# Fitting a minibinder to a PLD-like domain

A phenylalanine sits in a loop near the C-terminal end of this target, a PLD-like domain-containing protein from unclassified Candidatus Kentron. Its aromatic ring shares the binding site with a short helical stretch of mixed hydrophobic and charged residues. The binder was a 72-residue minibinder that faced this site with two helices.

Target sequence: MLFDINNLAGPTLSRKIGAASPVPGNRFIARICQTETPIEKAFPSLEKGFDYPFATSGGWSTHDLIFRCLDIIGPARLFAATWSAGQEVTQLILNKMADGTLKEIHCLADIRVKVNNPDFVALAQQSFTSFRISAVHAKIFTLQNDEWSISCVSSANWTHNPRIEAGHLSTNKQVADFHTDWIRREIQDKEPFGRNVVKATKLHKQNKG

Starting binder: HMTLPEQQKKLQAARDLMIEIQQMQREVARRDESGEMPPDEAAFHMGNLQEIYADLQEKEAELEEAIARAKQ

The two are predicted to dock like this:
Amino acid sequence: MLFDINNLAGPTLSRKIGAASPVPGNRFIARICQTETPIEKAFPSLEKGFDYPFATSGGWSTHDLIFRCLDIIGPARLFAATWSAGQEVTQLILNKMADGTLKEIHCLADIRVKVNNPDFVALAQQSFTSFRISAVHAKIFTLQNDEWSISCVSSANWTHNPRIEAGHLSTNKQVADFHTDWIRREIQDKEPFGRNVVKATKLHKQNKG
Amino acid sequence: HMTLPEQQKKLQAARDLMIEIQQMQREVARRDESGEMPPDEAAFHMGNLQEIYADLQEKEAELEEAIARAKQ
Repeated sequence: MLFDINNLAGPTLSRKIGAASPVPGNRFIARICQTETPIEKAFPSLEKGFDYPFATSGGWSTHDLIFRCLDIIGPARLFAATWSAGQEVTQLILNKMADGTLKEIHCLADIRVKVNNPDFVALAQQSFTSFRISAVHAKIFTLQNDEWSISCVSSANWTHNPRIEAGHLSTNKQVADFHTDWIRREIQDKEPFGRNVVKATKLHKQNKG
Repeated sequence: HMTLPEQQKKLQAARDLMIEIQQMQREVARRDESGEMPPDEAAFHMGNLQEIYADLQEKEAELEEAIARAKQ
């Protein structure tokens, strides 16, 4: 799995960018969602080994897409980067973990989420299968089980946006494995850039108080 | 939609994080000067930290204005 670590390197992504390895092309189906297209109409089904480029004007959010995918493929594991949500949406996602629809939730979040969505941080730290805060701007999720592999890279965070957003959903296993692998490695990094500095800030605040 | 106590809590969180970012900037500078970090890597991290800090400054200003209006 990790023979070409330079192409999949987790903690060195910010230091050195290796050449991307080519993967075989997928068949694809373009999805162009009009402003008020419901998620079920935008994604009525999925086929294995296909790519689904899409654009939307805010008729649904990333968590709606995740839930739609789960309706189609059944229970799965979720890996996500730069994900955050309000307290209500986060609770909906945890309910799907509690009922077994989401087997595992692994999340890499950007450090600014500590300000923008502190309730999400608290719930994720308490309840997600794994959770780490870092300096990350990627907006991606993967959903995988024994039968299906889905990845989605998009311009949108996990909040409702009234603007035009674009993304690319793929059912290609190699693509999902690639994203899951680097997200997992970033979550597991023992000395993440942001975590070490956050601890130093807490010491400074105590000395001034 | 945020309440005044929620706005005040968010403002303090933004200020606390701005202090954390400044400490990260100092640590990147220290590692650059000591040779523990290559200069191009240090510049990359410093650029990211400066961008995050600017975003937090903007958020701080927005919250300060909103809190001031809520007290009128």

All structures and outcomes here came from computational prediction, and none was tested in the laboratory.

In the starting model, the binder's first helix laid Lys10, Ala14 and Leu17 against target Val115, while its second placed His45 and Leu49 against that phenylalanine, Phe193. Each variant was built on the incumbent, the best design so far, and compared with it. Mutations always refer to the binder.

## 1. E20L/E41W

E20L/E41W was predicted to be damaging. Glu20, on the first helix, had formed a salt bridge with target Lys114, which leucine cannot do. Glu41, on the second, had no consistent partner. The variant could not be placed confidently on the target, and although the lost charge pair was a plausible cause, the bulky tryptophan may have contributed.

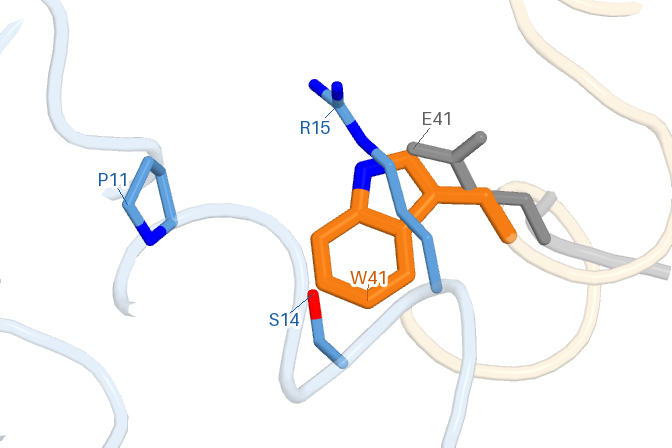
E41W overlaid on the earlier pose near target Pro11, Ser14 and Arg15, with the old side chain gray, the new one orange and target residues blue. These views use one predicted model apiece and draw its polar contacts as dashes; some don't hold up in repeat predictions, and the text doesn't count them.

## 2. D55N

With D55N, computed binding went down. Asp55, on the second helix, had formed a salt bridge with target Arg112, and the variant had no reliable pose. Asparagine is nearly the same size as aspartate but neutral, which suggested that the negative charge mattered here.

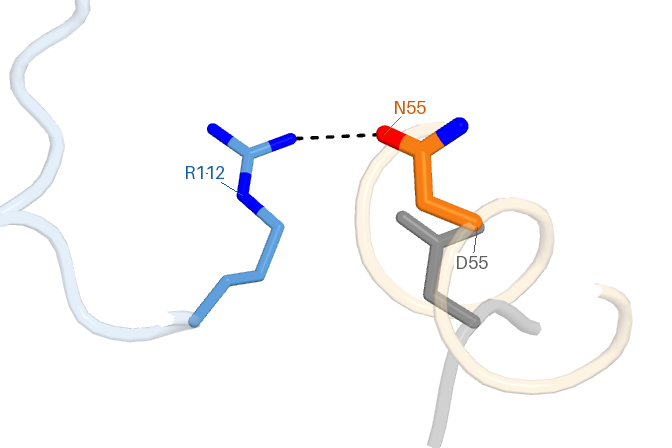
D55N beside target Arg112.

## 3. A13V/K59N

Predicted binding was much weaker for A13V/K59N. Ala13 had only grazed target Lys114 and Val115, and Lys59 had grazed Val115 and Asn116. Those faint contacts did not explain so large a loss, and the variant gave no dependable pose to inspect.

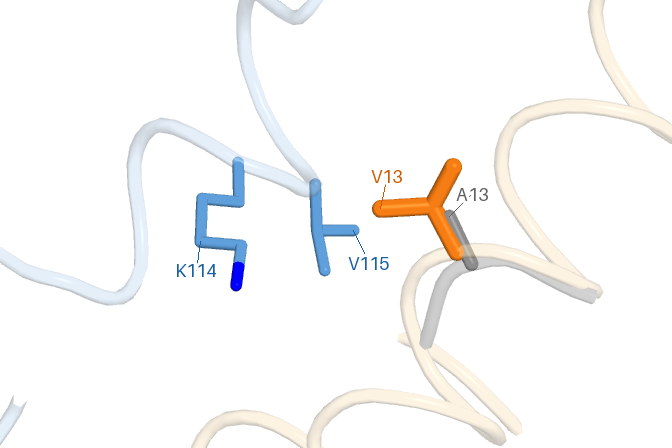
A13V overlaid on the earlier pose, with target Lys114 and Val115.

## 4. E20M/D55N

E20M/D55N lowered predicted affinity sharply. It removed the acids that had paired with target Lys114 and Arg112, and the binder's position became uncertain. The loss exceeded that of D55N alone, suggesting that Glu20 made its own contribution, one that uncharged methionine could not replace.

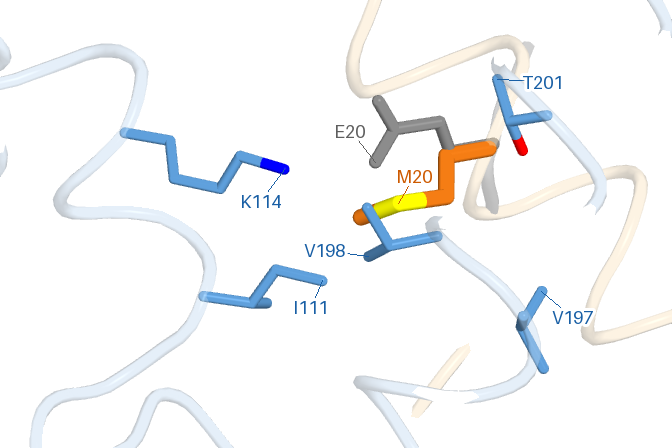
E20M on the earlier pose, among target Ile111, Lys114, Val197, Val198 and Thr201.

## 5. K10L/I21V

Predicted binding was reduced by K10L/I21V. Lys10 had packed against target Val115 and hydrogen-bonded to the backbone of Asn116, while Ile21 had just brushed Ile111. Leucine offers a greasy surface but no side-chain hydrogen-bond donor. That may have been the problem, though no trustworthy pose emerged and the two mutations were not separated.

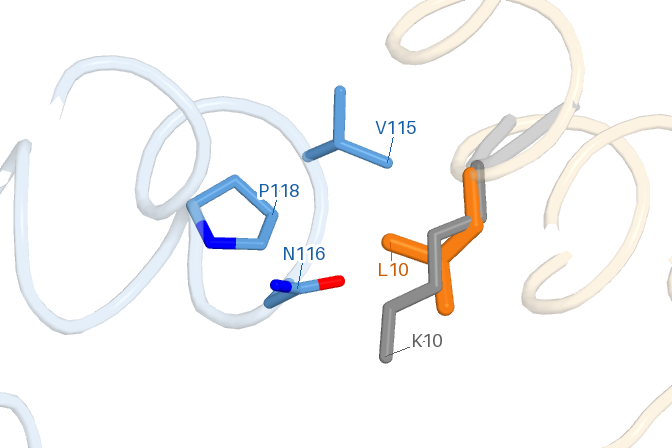
K10L on the earlier pose, near target Val115, Asn116 and Pro118.

## 6. I52A

For I52A, predicted affinity was lower. Ile52, on the second helix, had rested against target Ile111 and Arg112, and with alanine there the model settled on no convincing arrangement. A lone methyl group was probably too small to cover this surface.

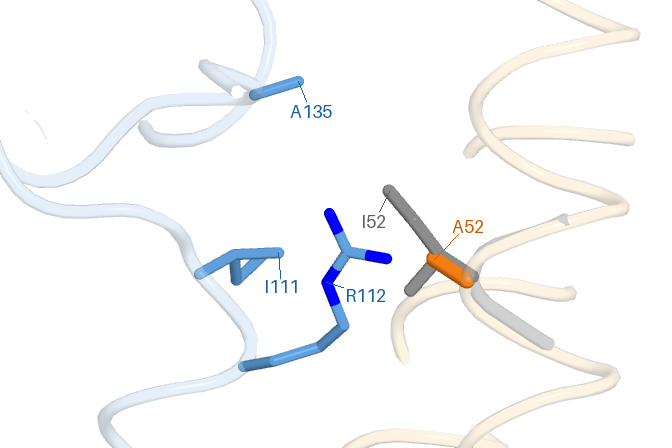
I52A overlaid on the earlier pose, with target Ile111, Arg112 and Ala135.

## 7. I21Y/Q23L

Computed binding fell with I21Y/Q23L. Both positions lay on the first helix, where Ile21 had lightly touched target Ile111 and Gln23 had packed against His204. The variant's placement was unreliable. Tyrosine may have crowded the interface, or leucine may have suited the histidine less well than polar glutamine. The starting design remained the incumbent.

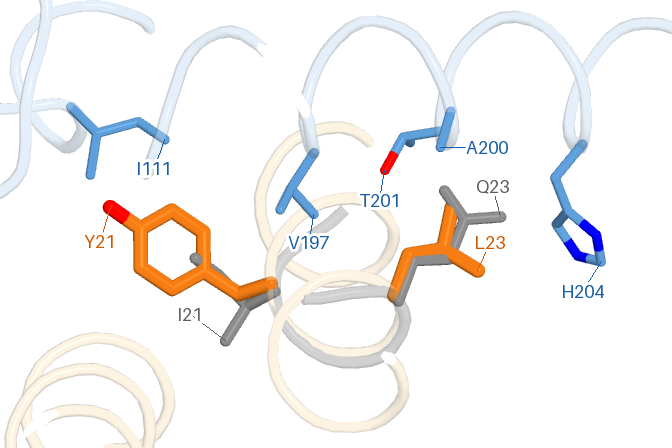
I21Y/Q23L on the earlier pose, with target Ile111, Val197, Ala200, Thr201 and His204.

## 8. L49A

L49A made predicted binding much stronger. Leu49, on the second helix, had packed against target Phe193, whereas alanine hardly reached the ring. The binder shifted, however, and picked up contacts elsewhere: Phe44 packed against Phe193, His45 against Pro192, and Arg31 formed a salt bridge with Glu191.

The leucine had apparently been holding the binder away from a better fit against this loop. A hydrophobic contact can look useful and still be in the way. This variant became the incumbent.

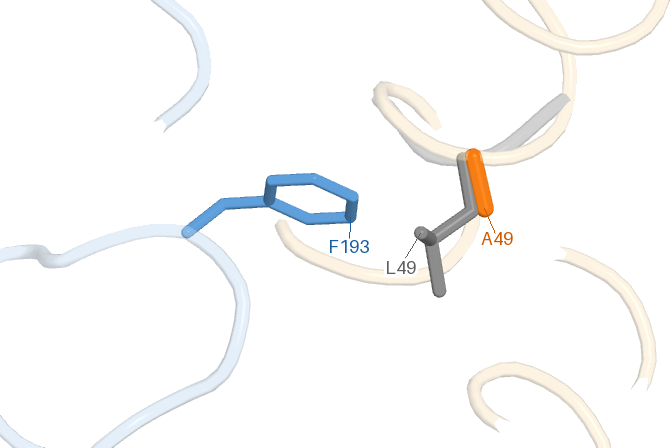
L49A beside target Phe193, with the old binder overlaid on the new pose.

## 9. A13F/F44L

A13F/F44L was predicted to be highly damaging. Where Ala13 had skimmed target Lys114 and Val115, phenylalanine packed against Val115 and Pro118. Position 44 left Phe193 and Arg195 for Asn196, and the pose shifted, bringing binder Ile21 against Phe193. The new contacts evidently did not compensate, though either mutation could have disturbed the fit.

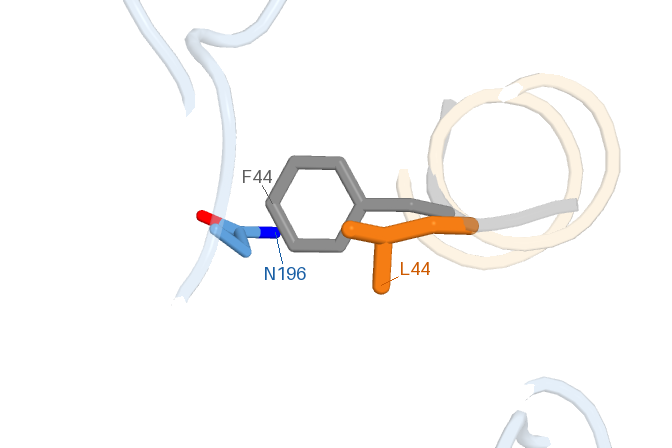
F44L near target Asn196, with the old binder overlaid on the new pose.

## 10. E41Y/F44W

Predicted binding was weaker with E41Y/F44W. Glu41 had made only glancing contact with target Arg195, while tyrosine packed against Arg195 and Val198. Tryptophan at 44 kept the contact with Phe193 but lost the one with Arg195. The contacts gave no clear cause, although two larger aromatics may have been too much beside this loop.

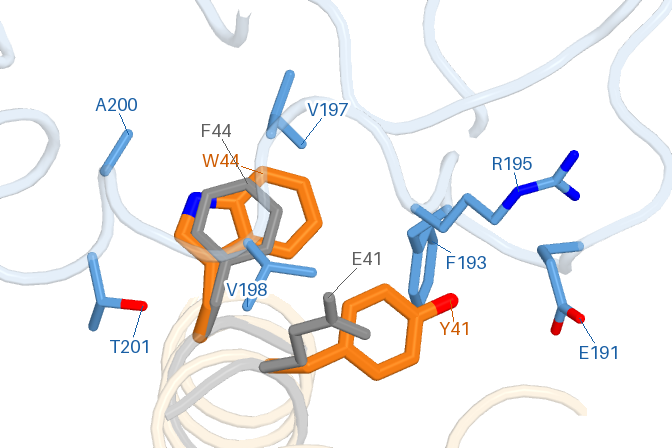
E41Y/F44W with target Glu191, Phe193, Arg195, Val197, Val198, Ala200 and Thr201, the old binder overlaid on the new pose.

## 11. F44H/L56V

With F44H/L56V, computed binding went up. His44 traded phenylalanine's packing on target Phe193 and Arg195 for a hydrogen bond to the backbone of Gly194. Leu56 had been in light contact with Val115, and valine lightly touched both Val115 and Arg112. Elsewhere, binder Lys9 gained a salt bridge with Asp119.

A small ring with polar nitrogens plausibly suited the loop's accessible backbone, but neither mutation was tested alone. Both joined L49A in the incumbent.

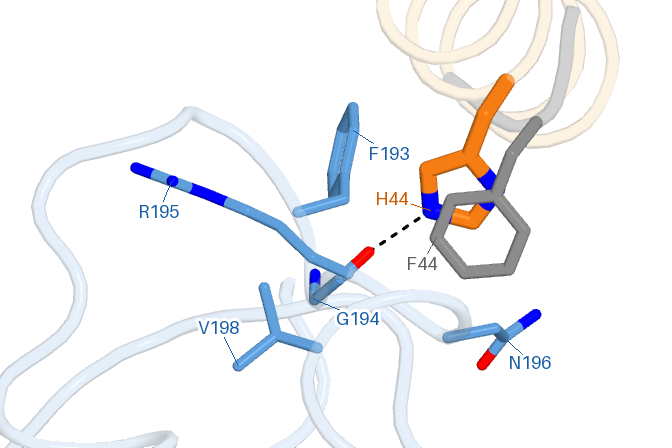
F44H with target Phe193, Gly194, Arg195, Asn196 and Val198.

## 12. I52V

I52V was predicted to be tolerated, with essentially no change. Ile52 had packed against target Ile111, Arg112 and, in this incumbent, Phe193. Valine gave up Phe193 but kept the other two. Set beside the earlier alanine result, this suggested that a branched side chain covering Ile111 and Arg112 was enough. The incumbent stayed as it was.

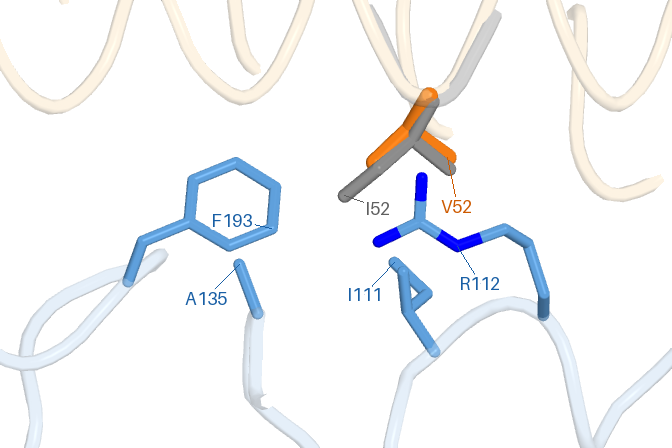
I52V among target Ile111, Arg112, Ala135 and Phe193.

## 13. L17Q/D55E

Predicted affinity was far lower for L17Q/D55E. Leu17 had nestled against target Ile111, Lys114 and Val115, and Asp55 had paired with Arg112. The variant had no credible pose. Glutamine put a polar amide onto a largely hydrophobic patch, a likely penalty. Glutamate kept the charge at 55, but its extra length may also have spoiled the geometry.

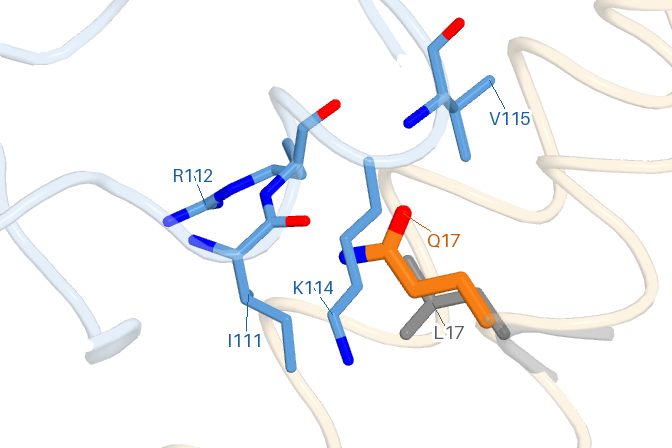
L17Q on the earlier pose, with target Ile111, Arg112, Lys114 and Val115.

## 14. I21L/I52V

I21L/I52V was predicted to be advantageous. Ile21 had no lasting contact in the incumbent, whereas leucine just reached target Ile111 and Phe193. Val52 again held Ile111 and Arg112 while letting go of Phe193.

Since I52V alone had been neutral, the gain pointed to Leu21, at least in valine's company. Leucine branches farther from the backbone than isoleucine and may have fitted this space better, though its contacts were faint. Both mutations were carried forward.

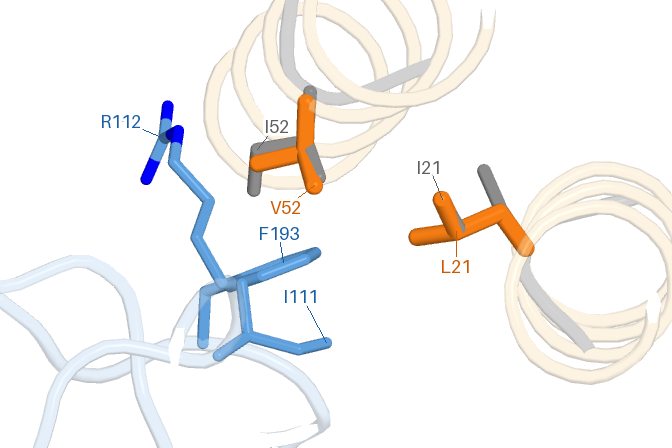
I21L/I52V near target Ile111, Arg112 and Phe193, with the old binder overlaid on the new pose.

## 15. H1N/E51D

H1N/E51D left predicted binding about the same. Neither histidine nor asparagine at the binder's N-terminus engaged the target consistently. At position 51, aspartate brushed target Arg112 just as glutamate had. Such marginal positions apparently allowed some freedom, and neither mutation was kept.

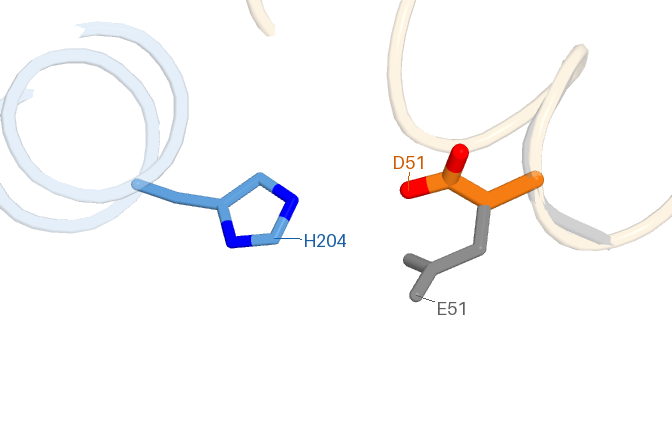
E51D with target His204, the old binder overlaid on the new pose.

## 16. Q25M

Computed binding hardly moved with Q25M. This first-helix position had no stable contact with the target as either glutamine or methionine, so the added hydrophobic surface probably had nothing to act on. Binder Asp55 gained some packing against target Arg112, but the incumbent held its place.

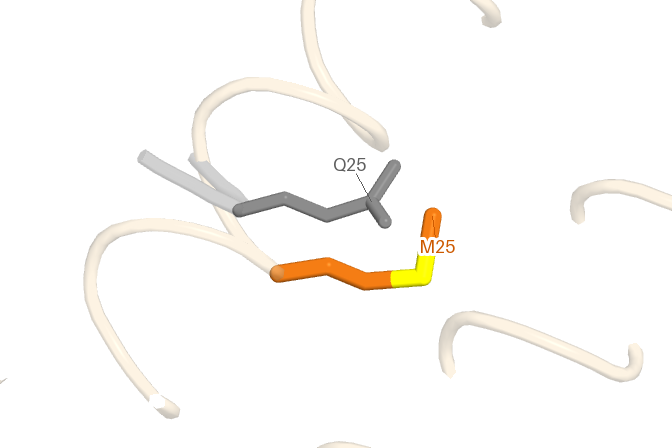
Q25M, with no target residue close enough to be drawn.

## 17. G35A/E41D

For G35A/E41D, predicted affinity was essentially unchanged. Position 35, in the loop between the binder's helices, made no regular target contact before or after. Glu41 by now both packed against target Arg195 and formed a salt bridge with it. The shorter aspartate lost the packing but paired with Arg195 and Lys199, perhaps an even trade. The variant was not adopted.

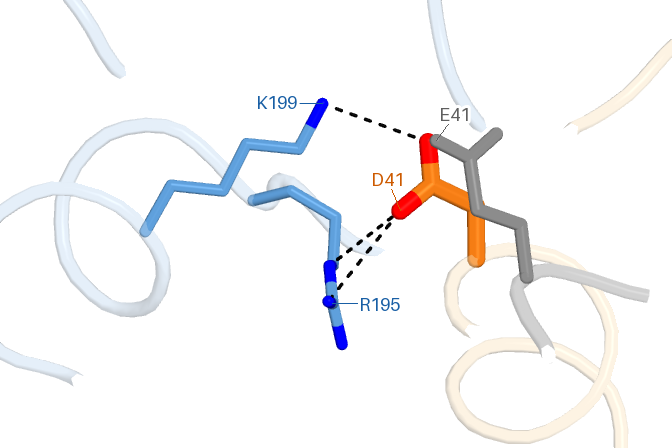
E41D with target Arg195 and Lys199.

## 18. N48L

N48L was predicted to be neutral. Asn48, on the second helix, had packed against target Phe193, and leucine did so too while also reaching Ala135. The extra hydrophobic contact brought no clear benefit, for reasons the contacts did not reveal, and Asn48 stayed.

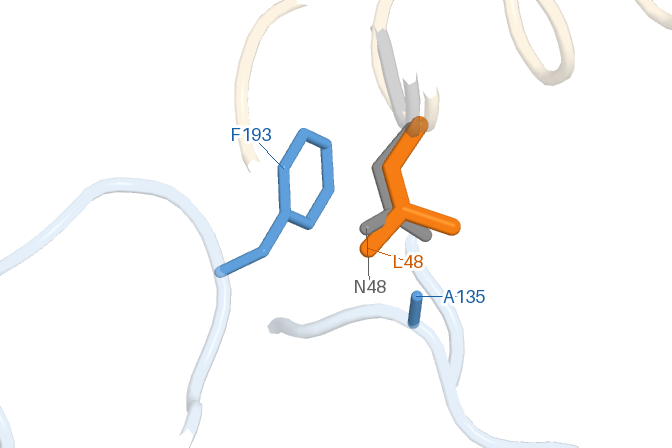
N48L beside target Ala135 and Phe193, with the old binder overlaid on the new pose.

## What this target wants

The best design was variant 14, carrying I21L/F44H/L49A/I52V/L56V. Its predicted binding was much stronger than that of the starting design, and its interface was modelled with confidence.

Final binder: HMTLPEQQKKLQAARDLMIELQQMQREVARRDESGEMPPDEAAHHMGNAQEVYADVQEKEAELEEAIARAKQ

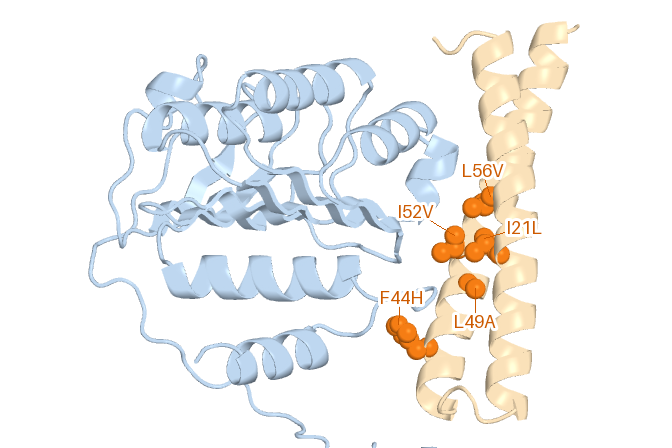
The final complex, with the target pale blue, the binder pale orange and the side chains that differ from the start shown as orange spheres.

On the target's helical patch, the predictions favored compact hydrophobic packing. Binder Ala14, Leu17 and Val56 covered Val115, while Leu17 and Val52 covered Ile111. Position 52 accepted isoleucine or valine, and leucine was the preferred choice at 21. Around this core, they favored keeping the acids Asp55 and Glu20 opposite target Arg112 and Lys114. Binder Lys10 hydrogen-bonded to the Asn116 backbone and Lys9 paired with Asp119.

At the Phe193 loop, the predictions favored leaving room. Alanine at 49 gave the largest gain, and in the final model binder Met24, His45 and Asn48 surrounded the ring. His44 and His45 hydrogen-bonded to the loop's backbone, binder Arg31 paired with Glu191, and either acid at 41 could pair with Arg195.

The clearest things to avoid were neutralizing Asp55, trimming position 52 to alanine and keeping leucine at 49. Variants with an uncharged residue at 20, a polar one at 17, a larger one at 13, or leucine or tryptophan at 44 also had weaker predicted binding, though each carried a second mutation. Overall, the predictions favored matched charges and modest side chains that let the binder settle against the loop.